User: The target is a DUF4351 domain-containing protein from Cyanophyceae.

Target sequence: MLAALKFDKQLIRQYFREEIREESPIYQQILEKGAKKGKLQILTRQLSRRFGTISAQLQGRLQALSINQLDDLSDALFDFSEISDLAVWLQNQQ

Starting nanobody, numbered sequentially: QVQLVETGGGLVQPGGSLRLSCTASGFTGTPNRMTWYRQAPGKQRELVAVIWGRRGIINYTDSVRGRFTISRDNTKNMVYLQMNSLKPEDTAVYYCNVGDSDSWGQGTQVTVSS

Co-folded model of the target and the binder:
Amino acid sequence: MLAALKFDKQLIRQYFREEIREESPIYQQILEKGAKKGKLQILTRQLSRRFGTISAQLQGRLQALSINQLDDLSDALFDFSEISDLAVWLQNQQ
Amino acid sequence: QVQLVETGGGLVQPGGSLRLSCTASGFTGTPNRMTWYRQAPGKQRELVAVIWGRRGIINYTDSVRGRFTISRDNTKNMVYLQMNSLKPEDTAVYYCNVGDSDSWGQGTQVTVSS
Repeated sequence: MLAALKFDKQLIRQYFREEIREESPIYQQILEKGAKKGKLQILTRQLSRRFGTISAQLQGRLQALSINQLDDLSDALFDFSEISDLAVWLQNQQ
Repeated sequence: QVQLVETGGGLVQPGGSLRLSCTASGFTGTPNRMTWYRQAPGKQRELVAVIWGRRGIINYTDSVRGRFTISRDNTKNMVYLQMNSLKPEDTAVYYCNVGDSDSWGQGTQVTVSS
């Protein structure tokens, strides 16, 4: 959509500024990163409160989860009784 | 002291069905989960299905979802895996486990070939 339209410098500058608006792919990537980071922080705190320190290996696997998988984890946490339940649940996430 | 005995494996053609059974004994209390794993030759053991004890929520690995069904009979301490629409890729030794048991049974061989 961008640079193929006109050679007018002001029009090109406006399009680049418009790319950062809330509909732009870059803006959506920033929002998704922030949402994932927030969900991960909350879930990690909940897991730590219930089961103690989370190993670096498990923390790394948690960080690799998608936003949808983090939502699924927040529901699955209800069924956990011990830290090994997290490890088993994570094995089921491909 | 946990003892696990898997049965029901065999040779079947692609598209066939098998029902695996697992008898679990020697454990105390209520297990927080019951699982089926499988191990193909030369590969690591992989999770196939889990049933969670509190709500009975069931999870499957993607490659078996819609074809396999895990279930349990608490009155007989039995765990089952109904396997339908079997594919050659399902060929493996199948193992069950309960809770955090470090004990494993000998497994039951499933072979899917024409």

Advisor: All structures and outcomes here are computed, not measured in experiments.

User: What do R54->N and D100->A do to the nanobody?

Advisor: Predicted affinity is lower. In CDR2, R54 lies against target F78 and hydrogen-bonds to its backbone, while D100 in CDR3 bonds to target S84. Losing either could matter, but the mutant cannot be placed reliably, so its contacts are unknown.

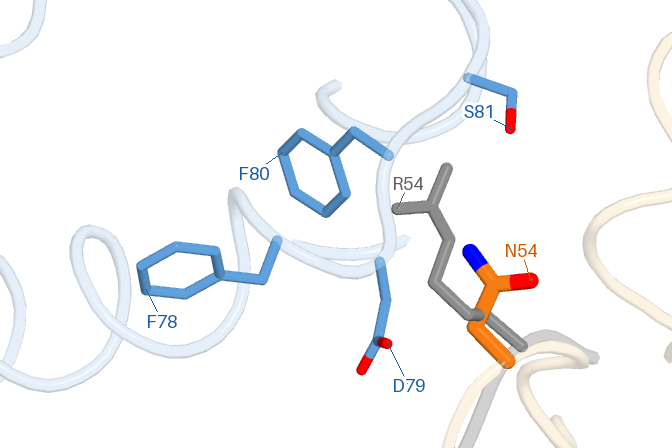
R54->N near target F78 and D79, with the old side chain gray, the new one orange and target residues blue. In every panel, a dashed line is a polar contact in that particular model; the text follows the consensus of the predictions, so the two can differ.

User: What about R33->H with N59->Q?

Advisor: This mutant is a poorer predicted binder, with no dependable pose. R33 in CDR1 forms a salt bridge with target D85 and contacts S84 and V88, whereas N59 in CDR2 only grazes target W89 and N92. A shorter, mostly neutral histidine probably cannot replace that bridge.

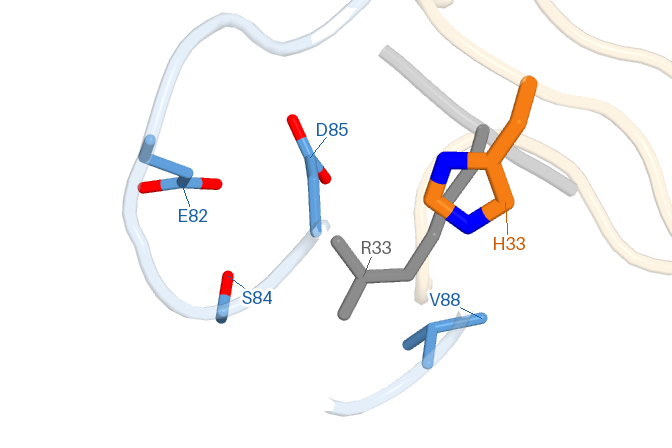
R33->H beside target S84, D85 and V88.

User: And V50->P with I57->S, both in CDR2?

Advisor: The pair is predicted to bind better and becomes the incumbent. V50 has no lasting contact, but proline rests on target V88. I57 only brushes target D79, while serine hydrogen-bonds to it through both backbone and hydroxyl, a natural match for an acidic residue. Binder N32 also trades target E82 and D85 for D79 and S81. Either substitution could be responsible.

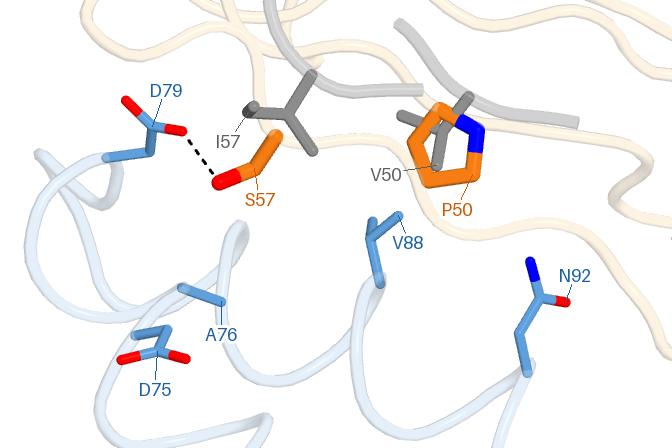
V50->P and I57->S with target A76, D79 and V88.

User: What does I58->T do on that background?

Advisor: Predicted affinity is higher, so T58 is carried forward. Neither side chain at this CDR2 position makes steady contact with the target. Neighboring N59 rearranges its contacts around target W89, N92 and Q93, but these do not clearly explain the gain.

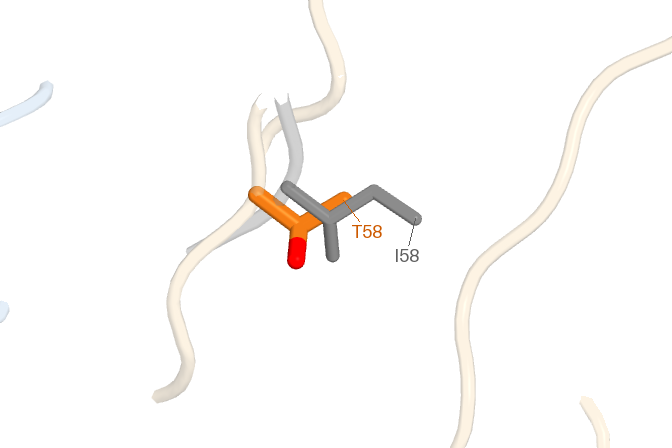
I58->T, with no target residue near enough to show.

User: How about P50->D with R54->K?

Advisor: The calculation strongly disfavors them and finds no trustworthy pose. Aspartate would put a charge where P50 meets the hydrophobic target V88, and lysine may not reproduce R54's bond to the target F78 backbone.

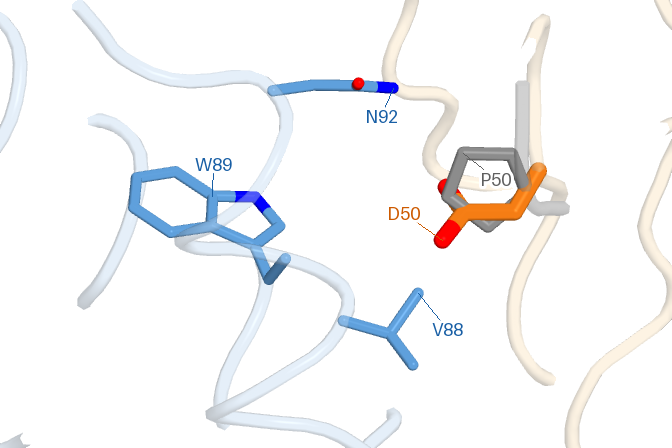
P50->D overlaid on the earlier pose, near target V88, W89 and N92.

User: R33->F together with S57->N?

Advisor: This mutant is much less likely to bind, by the model, and its placement is uncertain. Phenylalanine cannot form R33's salt bridge to target D85, and asparagine may fit less well than serine against target A76 and D79.

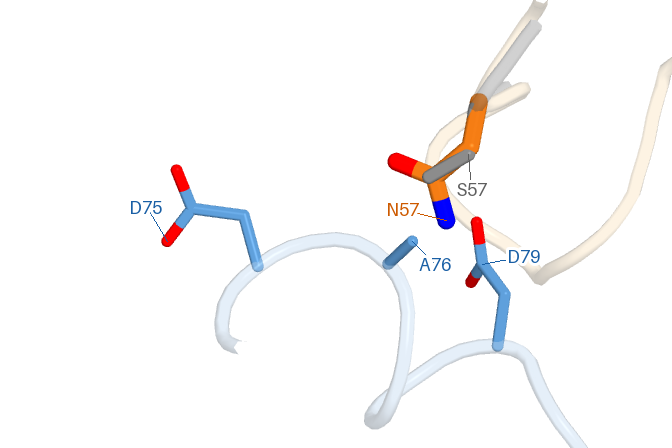
S57->N overlaid on the earlier pose, near target A76 and D79.

User: What happens with S57->I alone?

Advisor: Predicted affinity is far lower. Isoleucine still touches target A76 and D79, but serine's hydrogen bonds to D79 disappear. Binder N59 also loses a bond to target N92, and a new salt bridge from binder R55 to target D75 does not compensate. This suggests that serine's bonding to D79 matters more than hydrophobic bulk.

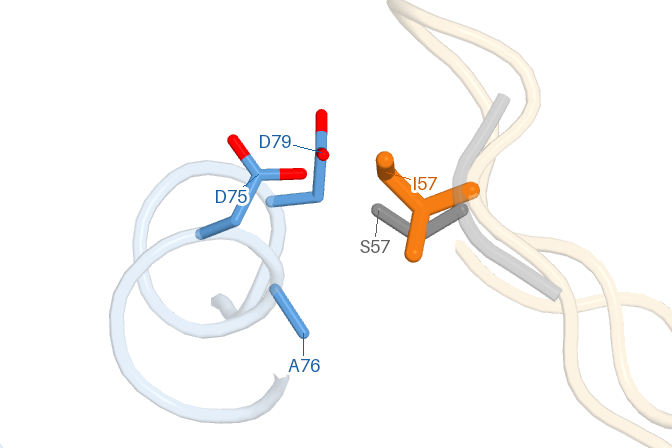
S57->I beside target D75, A76 and D79.

User: And D100->W?

Advisor: It is predicted to bind much worse, and the model cannot settle on a pose. Tryptophan removes the like-charge pairing with target E82, but it also gives up aspartate's bond to target S84 and may be too bulky here.

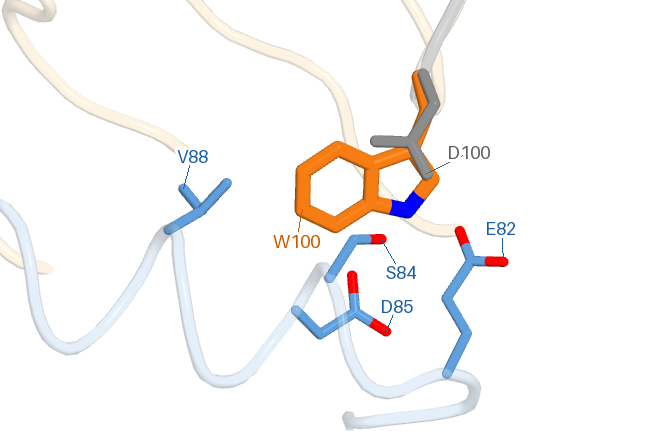
D100->W overlaid on the earlier pose, near target E82 and S84.

User: What about N32->W with S57->N?

Advisor: The mutant is a far poorer predicted binder, with unresolved contacts. N32 in CDR1 hydrogen-bonds to target S81 and the D79 backbone, and a large ring could crowd that spot. The simultaneous loss of S57 leaves the cause open.

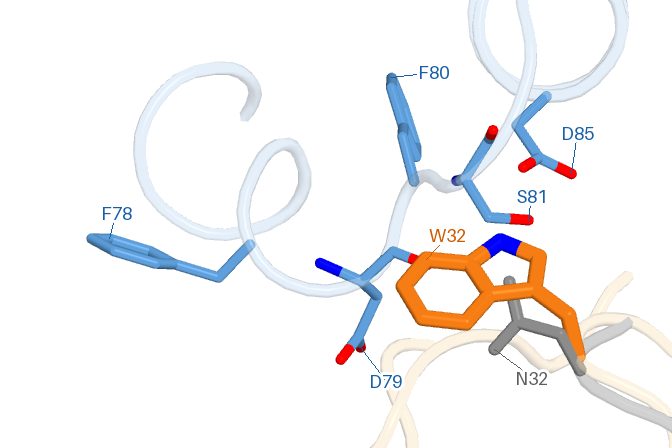
N32->W overlaid on the earlier pose, near target D79, F80 and S81.

User: How do R33->Y and R55->L fare?

Advisor: They are heavily disfavored by the calculation. In CDR2, leucine keeps R55's packing against target F78 and D79 and its backbone bond to D79. Tyrosine keeps R33's contact with target V88 but loses the D85 salt bridge, and the nanobody shifts. The missing bridge is a plausible cause, though it is not isolated.

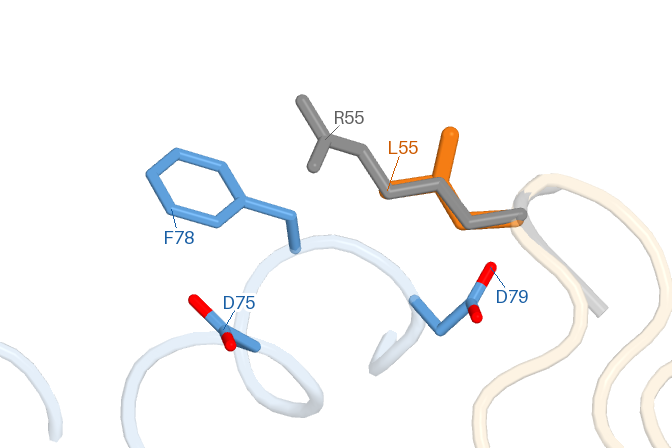
R55->L beside target F78 and D79.

User: And W52->Y in CDR2?

Advisor: Predicted affinity is essentially unchanged, so W52 stays. Tryptophan lies against target D79, F80, D85, V88 and W89 and bonds to D85. Tyrosine keeps that packing apart from V88 and bonds to the backbones of D85 and W89. Either aromatic ring seems to suit this partly hydrophobic patch.

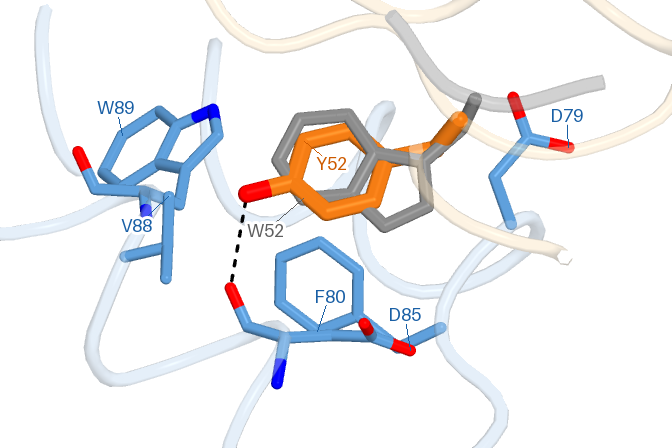
W52->Y among target F80, D85, V88 and W89.

User: What about N32->L with W52->D?

Advisor: The model makes binding far less likely and offers no reliable pose. Leucine lacks N32's hydrogen-bonding amide. Aspartate removes the ring that covers target F80 and W89 and would bring negative charge near D79 and D85. Both could contribute.

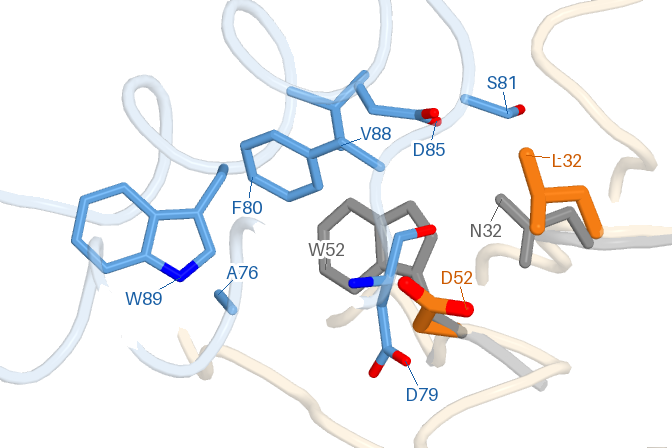
N32->L and W52->D overlaid on the earlier pose, near target D79, F80, D85 and W89.

User: P50->A and D100->A?

Advisor: This pair is predicted to bind worse. A50 only skims target V88, where proline sits snugly, and A100 loses aspartate's hydrogen bond to target S84. Any relief from repulsion by target E82 apparently fails to offset the losses.

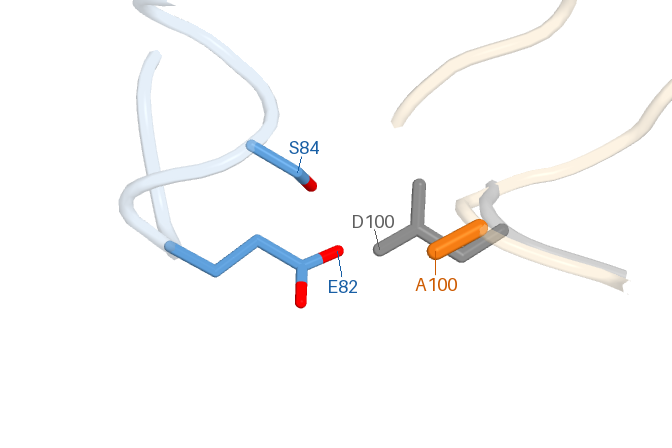
D100->A beside target E82 and S84.

User: What do N32->Y and R54->I give?

Advisor: Predicted affinity is much lower, and the binding geometry is unclear. Tyrosine may be too large to keep N32's bonds to target D79 and S81, while isoleucine's side chain cannot bond to the target F78 backbone as R54 does.

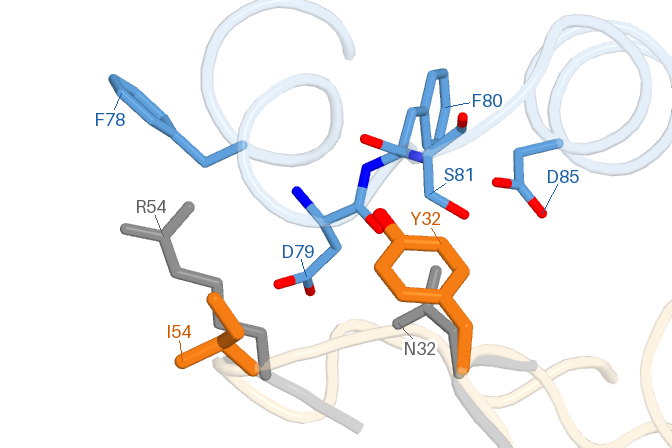
N32->Y and R54->I overlaid on the earlier pose, near target F78, D79 and S81.

User: And R55->Y with N59->S?

Advisor: The calculation favors this mutant, which becomes the incumbent. Like arginine, Y55 lies against target F78 and D79 and bonds to D79 through its backbone, and its ring may suit F78 better. S59 keeps a hydrogen bond to target N92 but gives up asparagine's packing there and its bond to the W89 backbone. The backbones of binder R54 and G56 now also bond to D79, which may explain the gain, although neither substitution is tested alone.

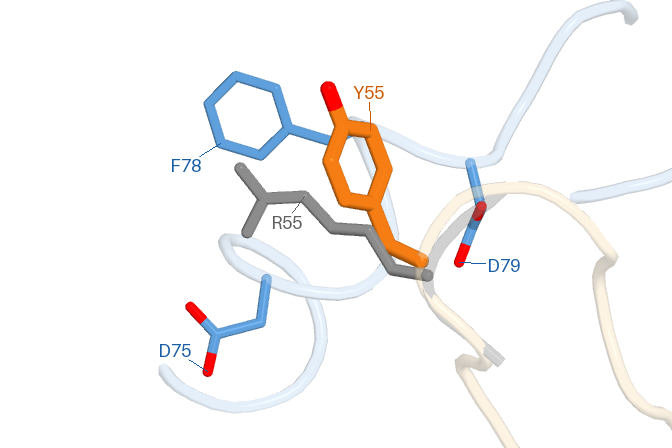
R55->Y beside target F78 and D79.

User: What about S57->I with S59->N?

Advisor: The result is a much poorer predicted binder. I57 keeps a backbone bond to target D79 but lacks serine's hydroxyl bond. N59 reaches target W89, N92 and Q93, yet backbone bonds are lost from binder V48 and T61 to N92 and from R54 to D79. The drop is consistent with that of S57->I alone.

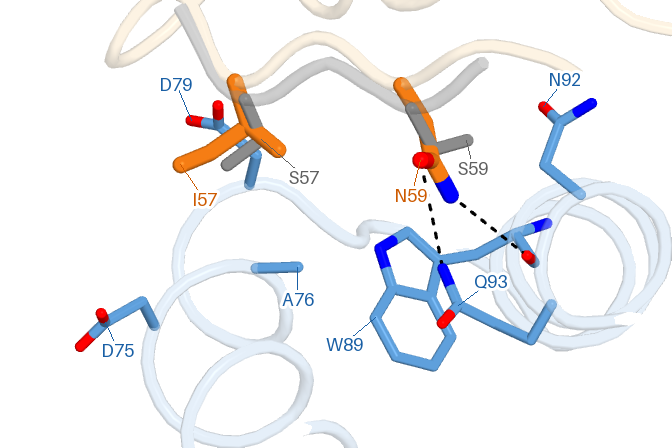
S57->I and S59->N with target D79, W89, N92 and Q93.

User: And Y55->T with S57->I?

Advisor: Predicted affinity is lower. T55 adds a side-chain bond to target D79 but loses tyrosine's contact with F78, while I57 and the R54 backbone stop bonding to D79. Threonine's hydroxyl may partly stand in for serine's, but the incumbent holds.

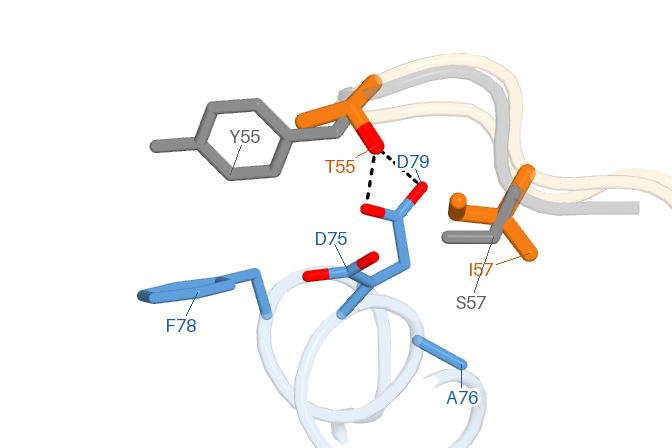
Y55->T and S57->I beside target A76, F78 and D79.

User: Which design comes out best?

Advisor: The one carrying V50->P, R55->Y, I57->S, I58->T and N59->S. It is predicted to bind far better than the starting nanobody, with moderate confidence in the modelled interface.

Final sequence: QVQLVETGGGLVQPGGSLRLSCTASGFTGTPNRMTWYRQAPGKQRELVAPIWGRYGSTSYTDSVRGRFTISRDNTKNMVYLQMNSLKPEDTAVYYCNVGDSDSWGQGTQVTVSS

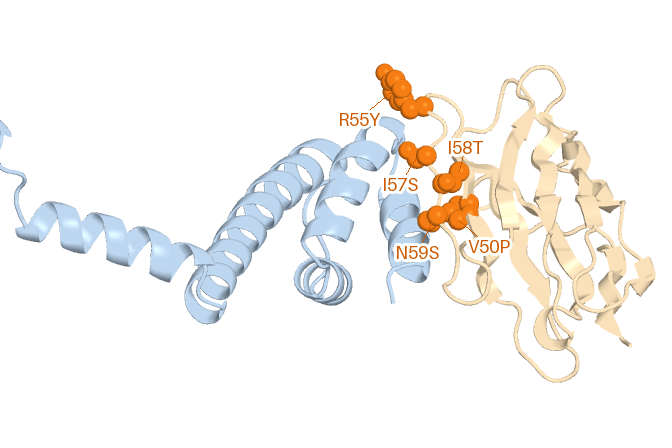
The final complex, with the target pale blue, the binder pale orange and side chains that differ from the start as orange spheres.

User: What does this target want from a binder?

Advisor: The predictions favor a CDR2 that surrounds target D79 with hydrogen bonds from the backbone of residues 54 to 57 and from a small hydroxyl side chain at 57. They favor tryptophan or tyrosine at binder position 52, against target F80 and W89, and threonine at 58 for unclear reasons.

From combined substitutions, and so less certainly, they favor binder P50 against target V88, Y55 against F78, S59 bonding to N92, R33 pairing with D85, and N32 bonding to D79 and S81. R54 is also best kept, as is D100 for its bond to target S84.

The clearest things to avoid are isoleucine at binder position 57 and tryptophan at 100. Mutants with aspartate at 50 or 52, a bulky or hydrophobic residue at 32, or no arginine at 33 are also predicted to bind worse, though each carries a second substitution.